The starting design is a 112-residue nanobody that sits against a bacterial CENP-V/GFA domain-containing protein, touching it with all three CDR loops and part of its framework. Every structure and binding effect described here is computed, not measured.

Target sequence: MTDQSVRMLAGRCLCGAVHFVVADEFRYAANCHCVDCRRTTGSAFKPFAGIERAKFTVTEGADHLQTYGEENAHNGRCGKCGSFLYSVVRDGDYVHVALGPLADEPTIRPSEHIFVGSKAPWYTINDELPQYWAHVAHGPPINR

Starting nanobody: EVQLVESGGGLVQAGGSLRLSCVASGISMRDKAFAWYRQPPGNERDWVATIENDDGQFADSVKGRFTVSRDNAKNTLYLQMNSLEPEDTATYYCWDARIYIWGQGTLVTVSS

The two are predicted to dock like this:
């Protein structure tokens, strides 16, 4: 009798104080250009993937996590090195995992750019992914 | 506890105006991306408008008739709807793009 286990992806902060695992079962992934994502990451956009919160676990260094927000709606980062790691969203039901801290490559890839209306003027999107002014549900992409 | 609560919906005649409100609690609306969506009866949820910083963007079907604004002191997002048409009949939701939460919705019915 054999069962297939779910592939687990490891991730960590820069200094190694915080480690996490997440199932390779992301439901969606995107590059978000909104102002909050740019400020949170210190970057042109936040590449992230979304999954049910129960499939994401901090395995080491939970006492080093620094959170900004409330239990059901917050950003999580390493309190020692400042690496941004994840956000709790959808009233606590989902986590948006930052892709950069992953040590293992997820099967999913970002499928679109969202909130391109707030894209940093100093950054040029050079891929062919659909670009949405706001979220994906507002009609056709603006770059087609 | 983060909540978005829409209000201001109701029955209005075609050509009329209505202002919807979305009050946020547990998060600040200052300088953040918020959107209005609507779900017509028996249809999927459609994007209506987004506000980010001082800029508003609108679906083609509502451009020139709808405006979006916010009052940071009241932590409230507004959707001003003018020249309403029966096709604008829908449940209207506000949506926080950062944490992916929806309000409960407020029903707008436009009669001819």
């Amino acid at each position: 009798m054999t069962d297939q286990s779910v592939r687990m992806l490891a991730g960590r902060c820069l200094c190694g104080a915080v480690h996490f695992v997440v199932a390779d079962e992301f439901r969606y992934a995107a590059n978000c250009h909104c102002v909050d994502c740019r400020r949170t990451t210190g970057s042109a956009f936040k590449p992230f993937a979304g999954i049910e919160r129960a499939k994401f676990t901090v395995t080491e260094g939970a006492d080093h996590l620094q959170t900004y927000g409330e239990e059901n709606a917050h950003n999580g980062r390493c309190g020692k090195c400042g690496s941004f790691l994840y956000s709790v969203v959808r009233d606590g039901d989902y986590v948006h995992v930052a892709l950069g801290p992953l040590a293992d490559e997820p099967t999913i890839r970002p499928s679109e750019h969202i909130f391109v209306g707030s894209k940093a003027p100093w950054y040029t999107i050079n891929d062919e992914l659909p670009q949405y002014w706001a979220h994906v549900a507002h009609g056709p992409p603006i770059n087609r | 506890e983060v909540q978005l609560v829409e209000s201001g919906g109701g029955l209005v005649q075609a050509g009329g105006s209505l202002r919807l409100s979305c009050v946020a609690s547990g998060i600040s609306m200052r300088d953040k991306a918020f959107a209005w969506y609507r779900q017509p009866p028996g249809n999927e949820r459609d994007w209506v408008a987004t506000i980010e910083n001082d800029d508003g963007q609108f679906a083609d079907s509502v451009k020139g008739r709808f405006t979006v604004s916010r009052d940071n002191a009241k932590n409230t997002l507004y959707l001003q709807m003018n020249s309403l048409e029966p096709e604008d009949t829908a449940t209207y939701y506000c949506w926080d793009a950062r944490i992916y939460i929806w309000g409960q919705g407020t029903l707008v019915t436009v009669s001819s």

Numbering is sequential along each chain, not by an antibody scheme. The binder's Ala33, Trp95 and Ala97 gather around target Phe115, while its Lys32 and Arg98 form salt bridges with Asp36 in a target helix. In CDR3, Ile99 makes a backbone hydrogen bond with target Arg90, and Tyr100 lies against target Arg90, His96 and His135. CDR2 reaches target Cys34, Val35, Ser118 and Trp133.

Where does the variant with p.Asp31Arg and p.Ala97Ile stand relative to the starting design? Behind it in predicted binding. Asp31 in CDR1 only grazes target Asp36 and Arg39, while Ala97 in CDR3 rests on target Phe115. The variant cannot be placed reliably, so repulsion from Arg39 and crowding at Phe115 are only possibilities.

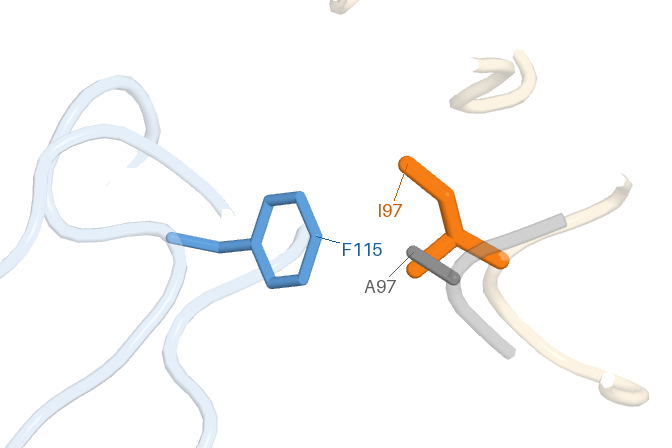
The p.Ala97Ile substitution beside target Phe115, with the old side chain gray, the new one orange and the target blue. Dashes in these pictures mark polar contacts in a single prediction; the discussion ignores those that don't recur across predictions.

Up, down or flat: how does pairing p.Trp95Gln with p.Tyr100Asn affect binding? Down, the prediction says. Both original CDR3 rings touch target His135, and Trp95 also covers target Phe115. Smaller amides may give up that packing, though their positions are uncertain.

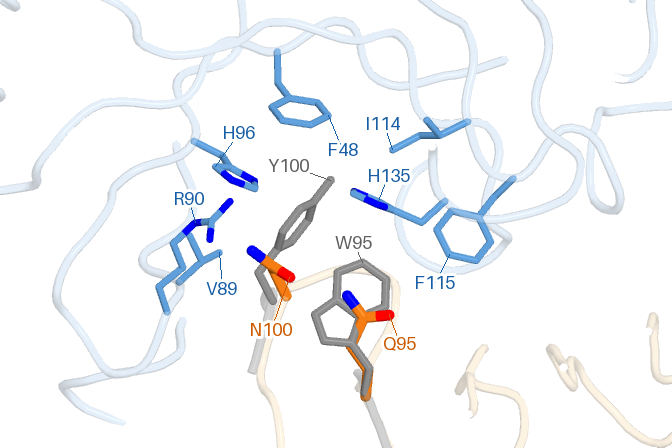
The p.Trp95Gln and p.Tyr100Asn substitutions, overlaid on the earlier pose, near target Arg90, His96, Phe115 and His135.

Is the variant with p.Gly26Ile, p.Glu52Lys and p.Trp95Phe a tighter or a looser binder than the start? Looser, as modelled. Binder Gly26 skims target Glu70, and binder Glu52 hydrogen-bonds to target Ser118 and the Val35 backbone. Lysine cannot accept hydrogen bonds as glutamate does, and phenylalanine offers target Phe115 a smaller ring, but no dependable structure shows which change matters.

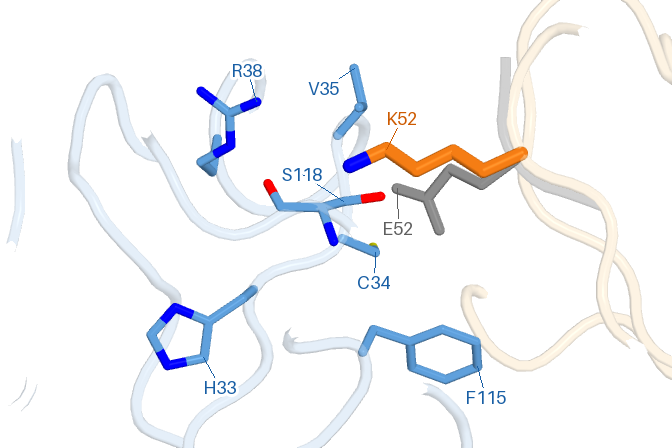
The p.Glu52Lys substitution, overlaid on the earlier pose, near target Cys34, Val35 and Ser118.

True or false: the variant with p.Ala97Pro and p.Ile101Phe binds less tightly than the start. True, by prediction. Proline may distort CDR3 where it meets target Phe115, while phenylalanine adds bulk where binder Ile101 hardly reaches target Arg90 and Asp91. The new contacts are unresolved.

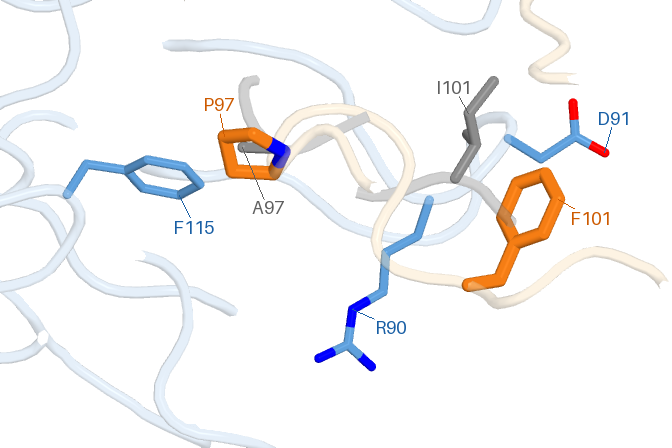
The p.Ala97Pro and p.Ile101Phe substitutions with target Arg90, Asp91 and Phe115.

If we make p.Arg98Lys, p.Ile99Leu and p.Tyr100Asp, do we lose affinity? No, predicted affinity is roughly kept. Lysine preserves the charge that faces target Asp36, and leucine the hydrophobic character beside target Ala73. With no trustworthy placement, the tolerance for losing the binder's Tyr100 ring goes unexplained. The start remains the current lead.

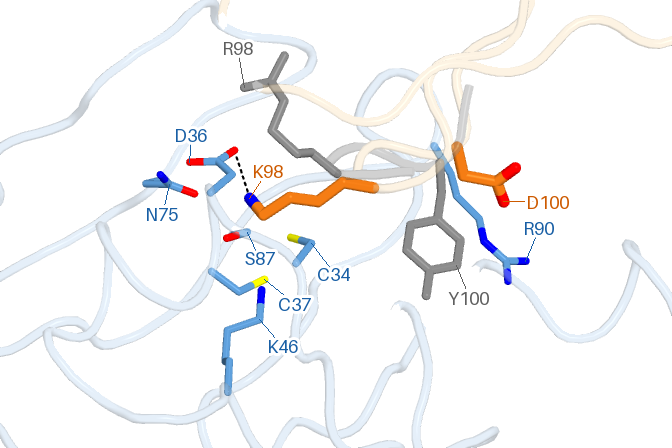
The p.Arg98Lys and p.Tyr100Asp substitutions near target Asp36, Lys46 and Arg90.

What do p.Glu52Leu, p.Gln57Tyr and p.Tyr100Gln do to affinity? They raise it greatly in the prediction, and this variant becomes the current lead. In CDR2, Leu52 trades glutamate's hydrogen bonds for packing against target Gly117 and Trp133, and Tyr57 extends from Trp133 to target His138 and Gly139. Binder Gln100 leaves target His96 and His135 but hydrogen-bonds to Arg90. Elsewhere, binder Asp31 gains a salt bridge with target Arg39, and framework Tyr37 a hydrogen bond to target His138. Better coverage of Trp133 may help, but no substitution is isolated.

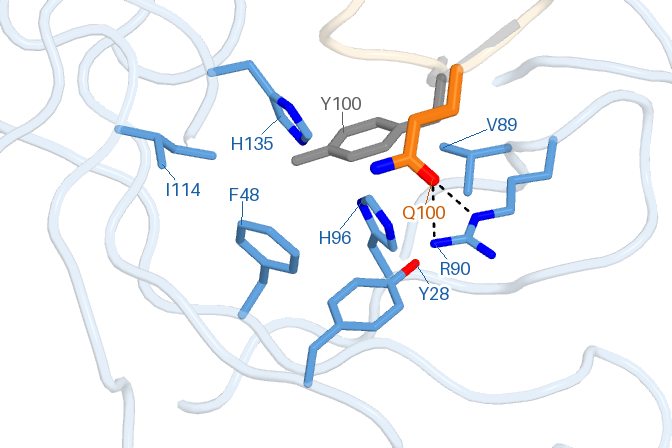
The p.Tyr100Gln substitution among target Arg90, His96 and His135.

Where does the variant with p.Thr50Ile and p.Ile101Pro stand relative to the current lead? Far behind in computed binding. Binder Thr50 touches target Trp133 and hydrogen-bonds to His138, while binder Ile101 leans on target Asp91. Isoleucine lacks the hydroxyl and proline may bend CDR3, though no clear arrangement emerges to confirm either explanation.

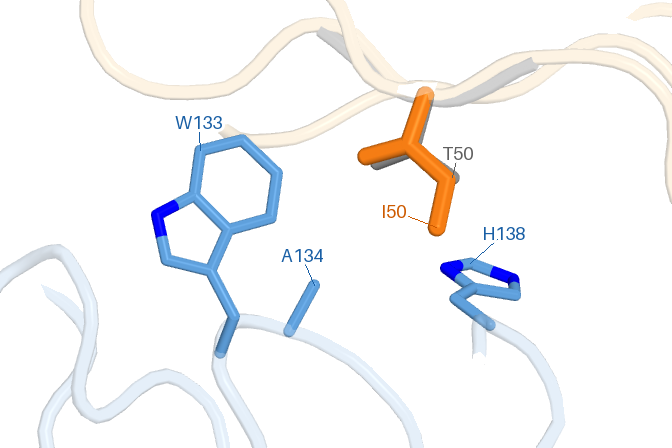
The p.Thr50Ile substitution, overlaid on the earlier pose, near target Trp133, Ala134 and His138.

Up, down or flat: how does pairing p.Arg98His with p.Ile99Thr affect binding? Up, as predicted by the modelling, and both are carried forward. Binder His98 still touches target Asp36, but loses the salt bridge and the contacts with Cys34 and Cys37. Binder Thr99 keeps target Ala73 and the backbone bond to Arg90 while leaving Val89. These contacts do not explain the gain.

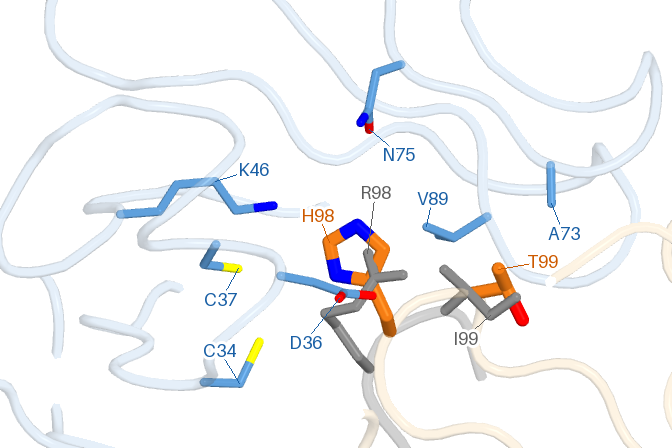
The p.Arg98His and p.Ile99Thr substitutions near target Cys34, Asp36, Ala73 and Val89.

Relative to the current lead, is the variant with p.Ala33Val and p.Ala97Ser tighter or looser? Much looser, by prediction. Both binder alanines set a methyl group against target Phe115. Valine may be too bulky there, or serine too polar; the variant's fit is too uncertain to say.

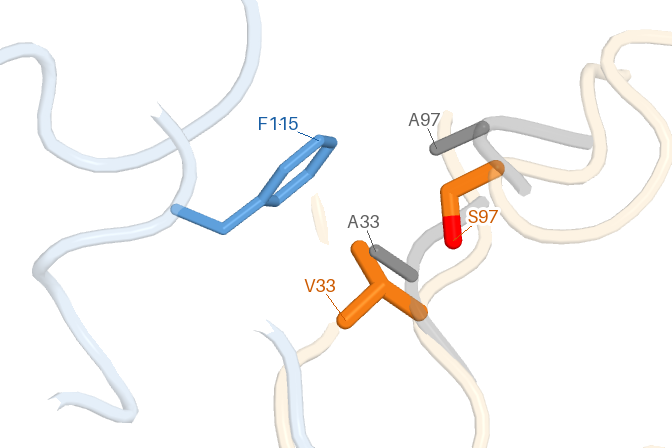
The p.Ala33Val and p.Ala97Ser substitutions beside target Phe115.

True or false: the variant with p.Asn53Asp, p.Phe58Tyr and p.Gln100Tyr binds less tightly than the current lead. False; modelled binding is roughly equal, and the lead is unchanged. Binder Asp53 loses asparagine's hydrogen bond to the target Gly117 backbone, and position 58 makes no lasting contact either way. Binder Tyr100 exchanges a hydrogen bond to target Arg90 for one to His135 and adds packing on His96. Gains and losses may cancel.

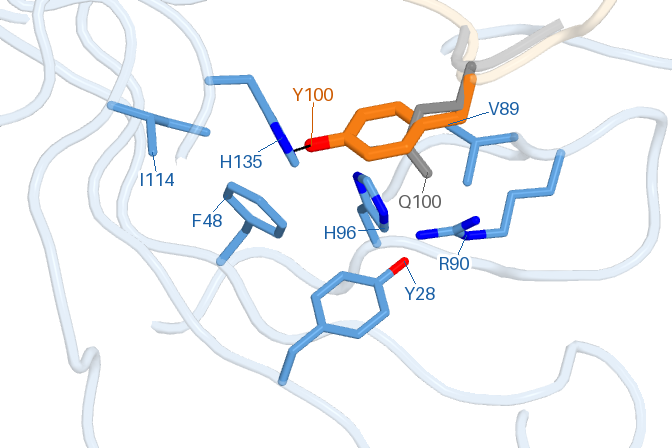
The p.Gln100Tyr substitution among target Arg90, His96 and His135.

If we make p.Tyr57Asp and p.Gln100Tyr, do we lose affinity? No, we gain predicted affinity, and both join the current lead. Binder Asp57 keeps target Trp133 but leaves His138, while binder Tyr100 spreads across target Arg90, His96 and His135. The binder's Thr50 and Asp55 pick up packing on Trp133, and its Asn53 loses the bond to target Gly117. Since the previous variant also has Tyr100, the accompanying substitutions probably make the difference.

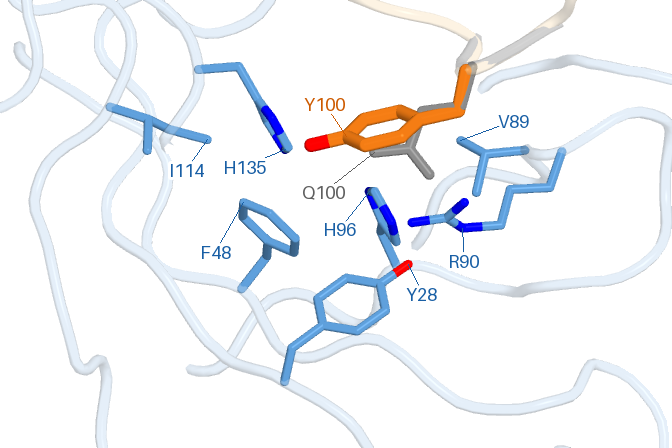
The p.Gln100Tyr substitution with target Phe48, Arg90, His96 and His135.

What do p.Thr50Asn and p.Thr99Glu do to affinity? They lower it sharply in the prediction. Binder Thr50 fits against target Trp133 and His138, and binder Thr99 against target Ala73. Asparagine may not reproduce threonine's hydrogen bond to His138, and glutamate may put charge on a nonpolar spot, but neither can be positioned with confidence.

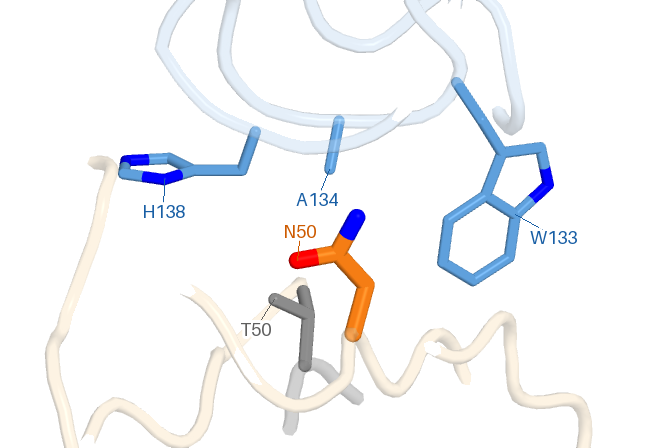
The p.Thr50Asn substitution near target Trp133, Ala134 and His138.

Where does the variant with p.Ala97Val and p.His98Phe stand relative to the current lead? Far behind in predicted binding. Binder Val97 still meets target Phe115, and binder Phe98 reaches beyond target Asp36 to Cys37, Thr40 and Asn75. Yet binder Thr50 loses both its packing and its hydrogen bond with target His138. The extra CDR3 bulk may shift the nanobody at the expense of contacts elsewhere.

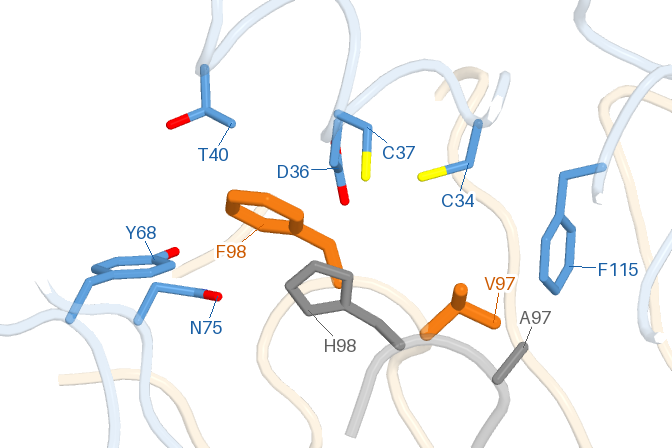
The p.Ala97Val and p.His98Phe substitutions near target Asp36, Thr40, Asn75 and Phe115.

Up, down or flat: how do p.Leu52Met, p.Tyr100Phe and p.Ile101Arg affect binding? Steeply down, as computed. Binder Met52 adds contacts with target Phe115, Ser118 and Ala134, and binder Phe100 keeps tyrosine's partners. Binder Arg101 only brushes target Asp91 despite their opposite charges, and framework Val2 lets go of target Glu70 and Asn72. These changes do not clearly account for so large a fall.

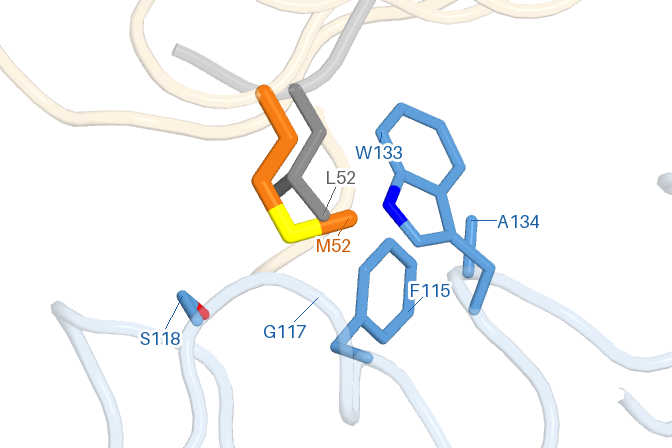
The p.Leu52Met substitution among target Phe115, Gly117, Ser118 and Trp133.

Relative to the current lead, is the variant with p.Leu52Gln and p.Ala97Gly tighter or looser? Tighter, by prediction, and both substitutions are kept. Binder Gln52 retains leucine's packing, adds target Phe115, and hydrogen-bonds to target Ser118 and the backbones of Ser118 and Trp133. Binder Gly97 nearly withdraws from Phe115, while binder Trp95 regains contact with that ring. An amide seems suited to this partly polar patch, though either substitution could supply the gain.

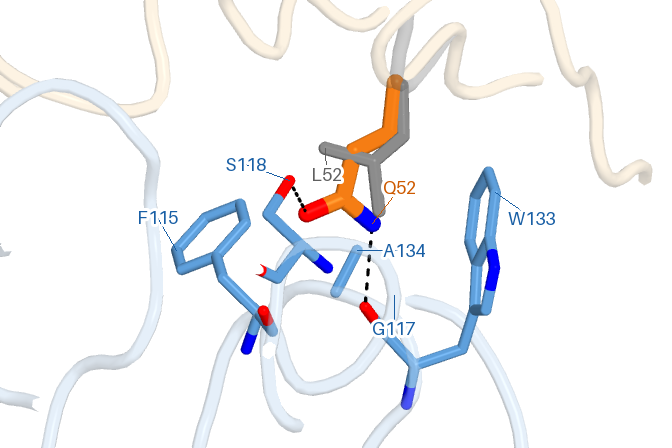
The p.Leu52Gln substitution among target Phe115, Gly117, Ser118 and Trp133.

True or false: the variant with p.Gly26Tyr and p.Gly97Tyr binds less tightly than the current lead. True, and by a wide predicted margin. Where the glycines hardly touch, binder Tyr26 meets target Glu70 and binder Tyr97 meets target Phe115 and His135. However, framework Val2, Tyr37 and Trp47 lose packing on target Ala73, His138 and Ala137, respectively. Despite some new contacts, the rings may wedge the surfaces out of alignment.

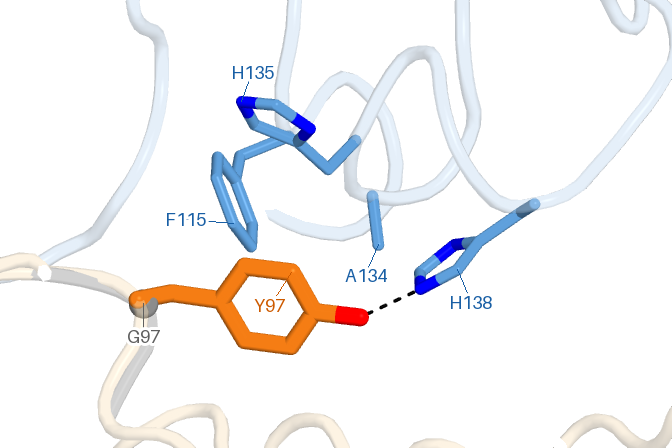
The p.Gly97Tyr substitution near target Phe115, His135 and His138.

If we make p.Gln52Leu and p.His98Asp, do we lose affinity? Yes, computed affinity falls a long way. Leucine cannot make glutamine's side-chain hydrogen bonds to target Ser118 and Trp133, and aspartate brings negative charge to a position facing target Asp36. Earlier leads carry Leu52, which makes repulsion a reasonable suspect, but there is no reliable structure to check.

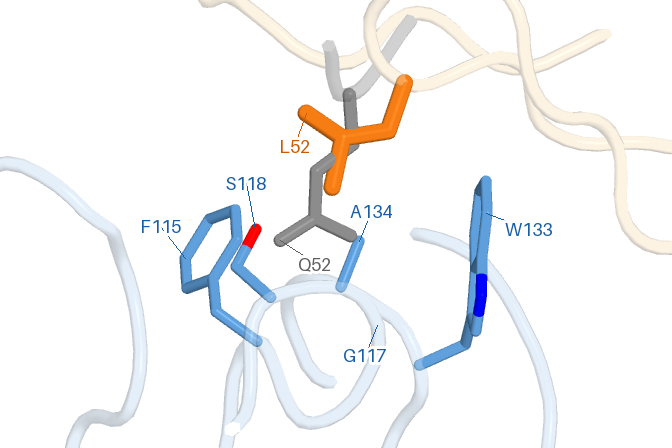
The p.Gln52Leu substitution among target Phe115, Gly117, Ser118 and Trp133.

What do p.Asp31Leu, p.Asp55Gly and p.Gly97Lys do to affinity? They lower it greatly, as modelled. The binder gives up the side chains that pair with target Arg39 and rest on target Trp133, and gains a long, charged one where glycine skirts target Phe115. Any of these could hurt, and how the variant sits remains unclear.

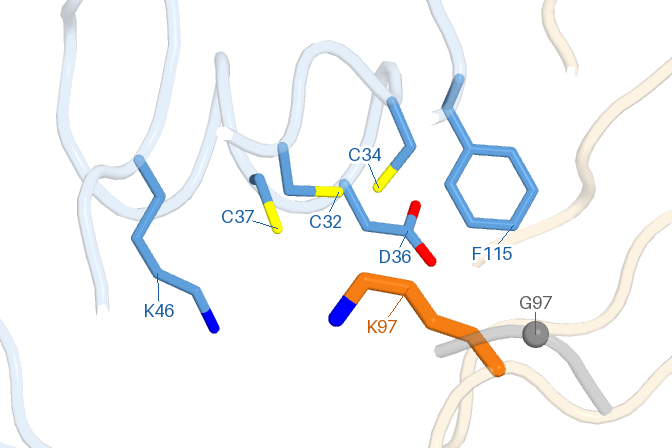
The p.Gly97Lys substitution near target Asp36, Lys46 and Phe115.

The best design overall carries p.Glu52Gln, p.Gln57Asp, p.Ala97Gly, p.Arg98His and p.Ile99Thr relative to the start. It is predicted to bind far better than the starting nanobody, with a confidently modelled interface.

Final sequence: EVQLVESGGGLVQAGGSLRLSCVASGISMRDKAFAWYRQPPGNERDWVATIQNDDGDFADSVKGRFTVSRDNAKNTLYLQMNSLEPEDTATYYCWDGHTYIWGQGTLVTVSS

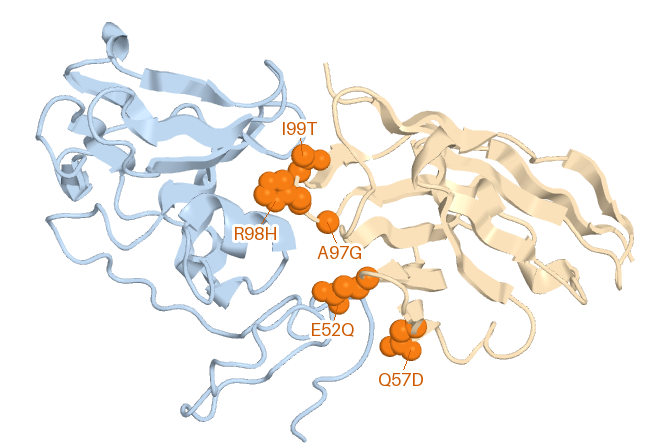
The whole final complex, with the target pale blue, the binder pale orange and the side chains that differ from the start as orange spheres.

The predictions favor a binder that surrounds target Phe115 with a large ring at Trp95 and very small residues at 33 and 97. Along target Ser118, Trp133 and His138, they favor side chains that both pack and hydrogen-bond, namely binder Thr50 and Gln52, supported by Asn53, Asp55, Asp57 and framework Tyr37 and Trp47. At the target helix, binder Asp31 and Lys32 complement target Arg39 and Asp36, and histidine suffices at binder position 98. Binder Thr99 holds the backbone bond to target Arg90, with Tyr100 packing alongside and Ile101 against target Asp91, although position 100 can accept other side chains.

Because every variant combines substitutions, the cautions are inferences. The predictions disfavor anything larger than alanine at binder positions 33 and 97, replacing Thr50, Trp95 or Ile101, removing the charge of Asp31, and placing acids at 98 or 99. Above all, they favor a close fit across the whole surface over bulk that adds contacts in one spot.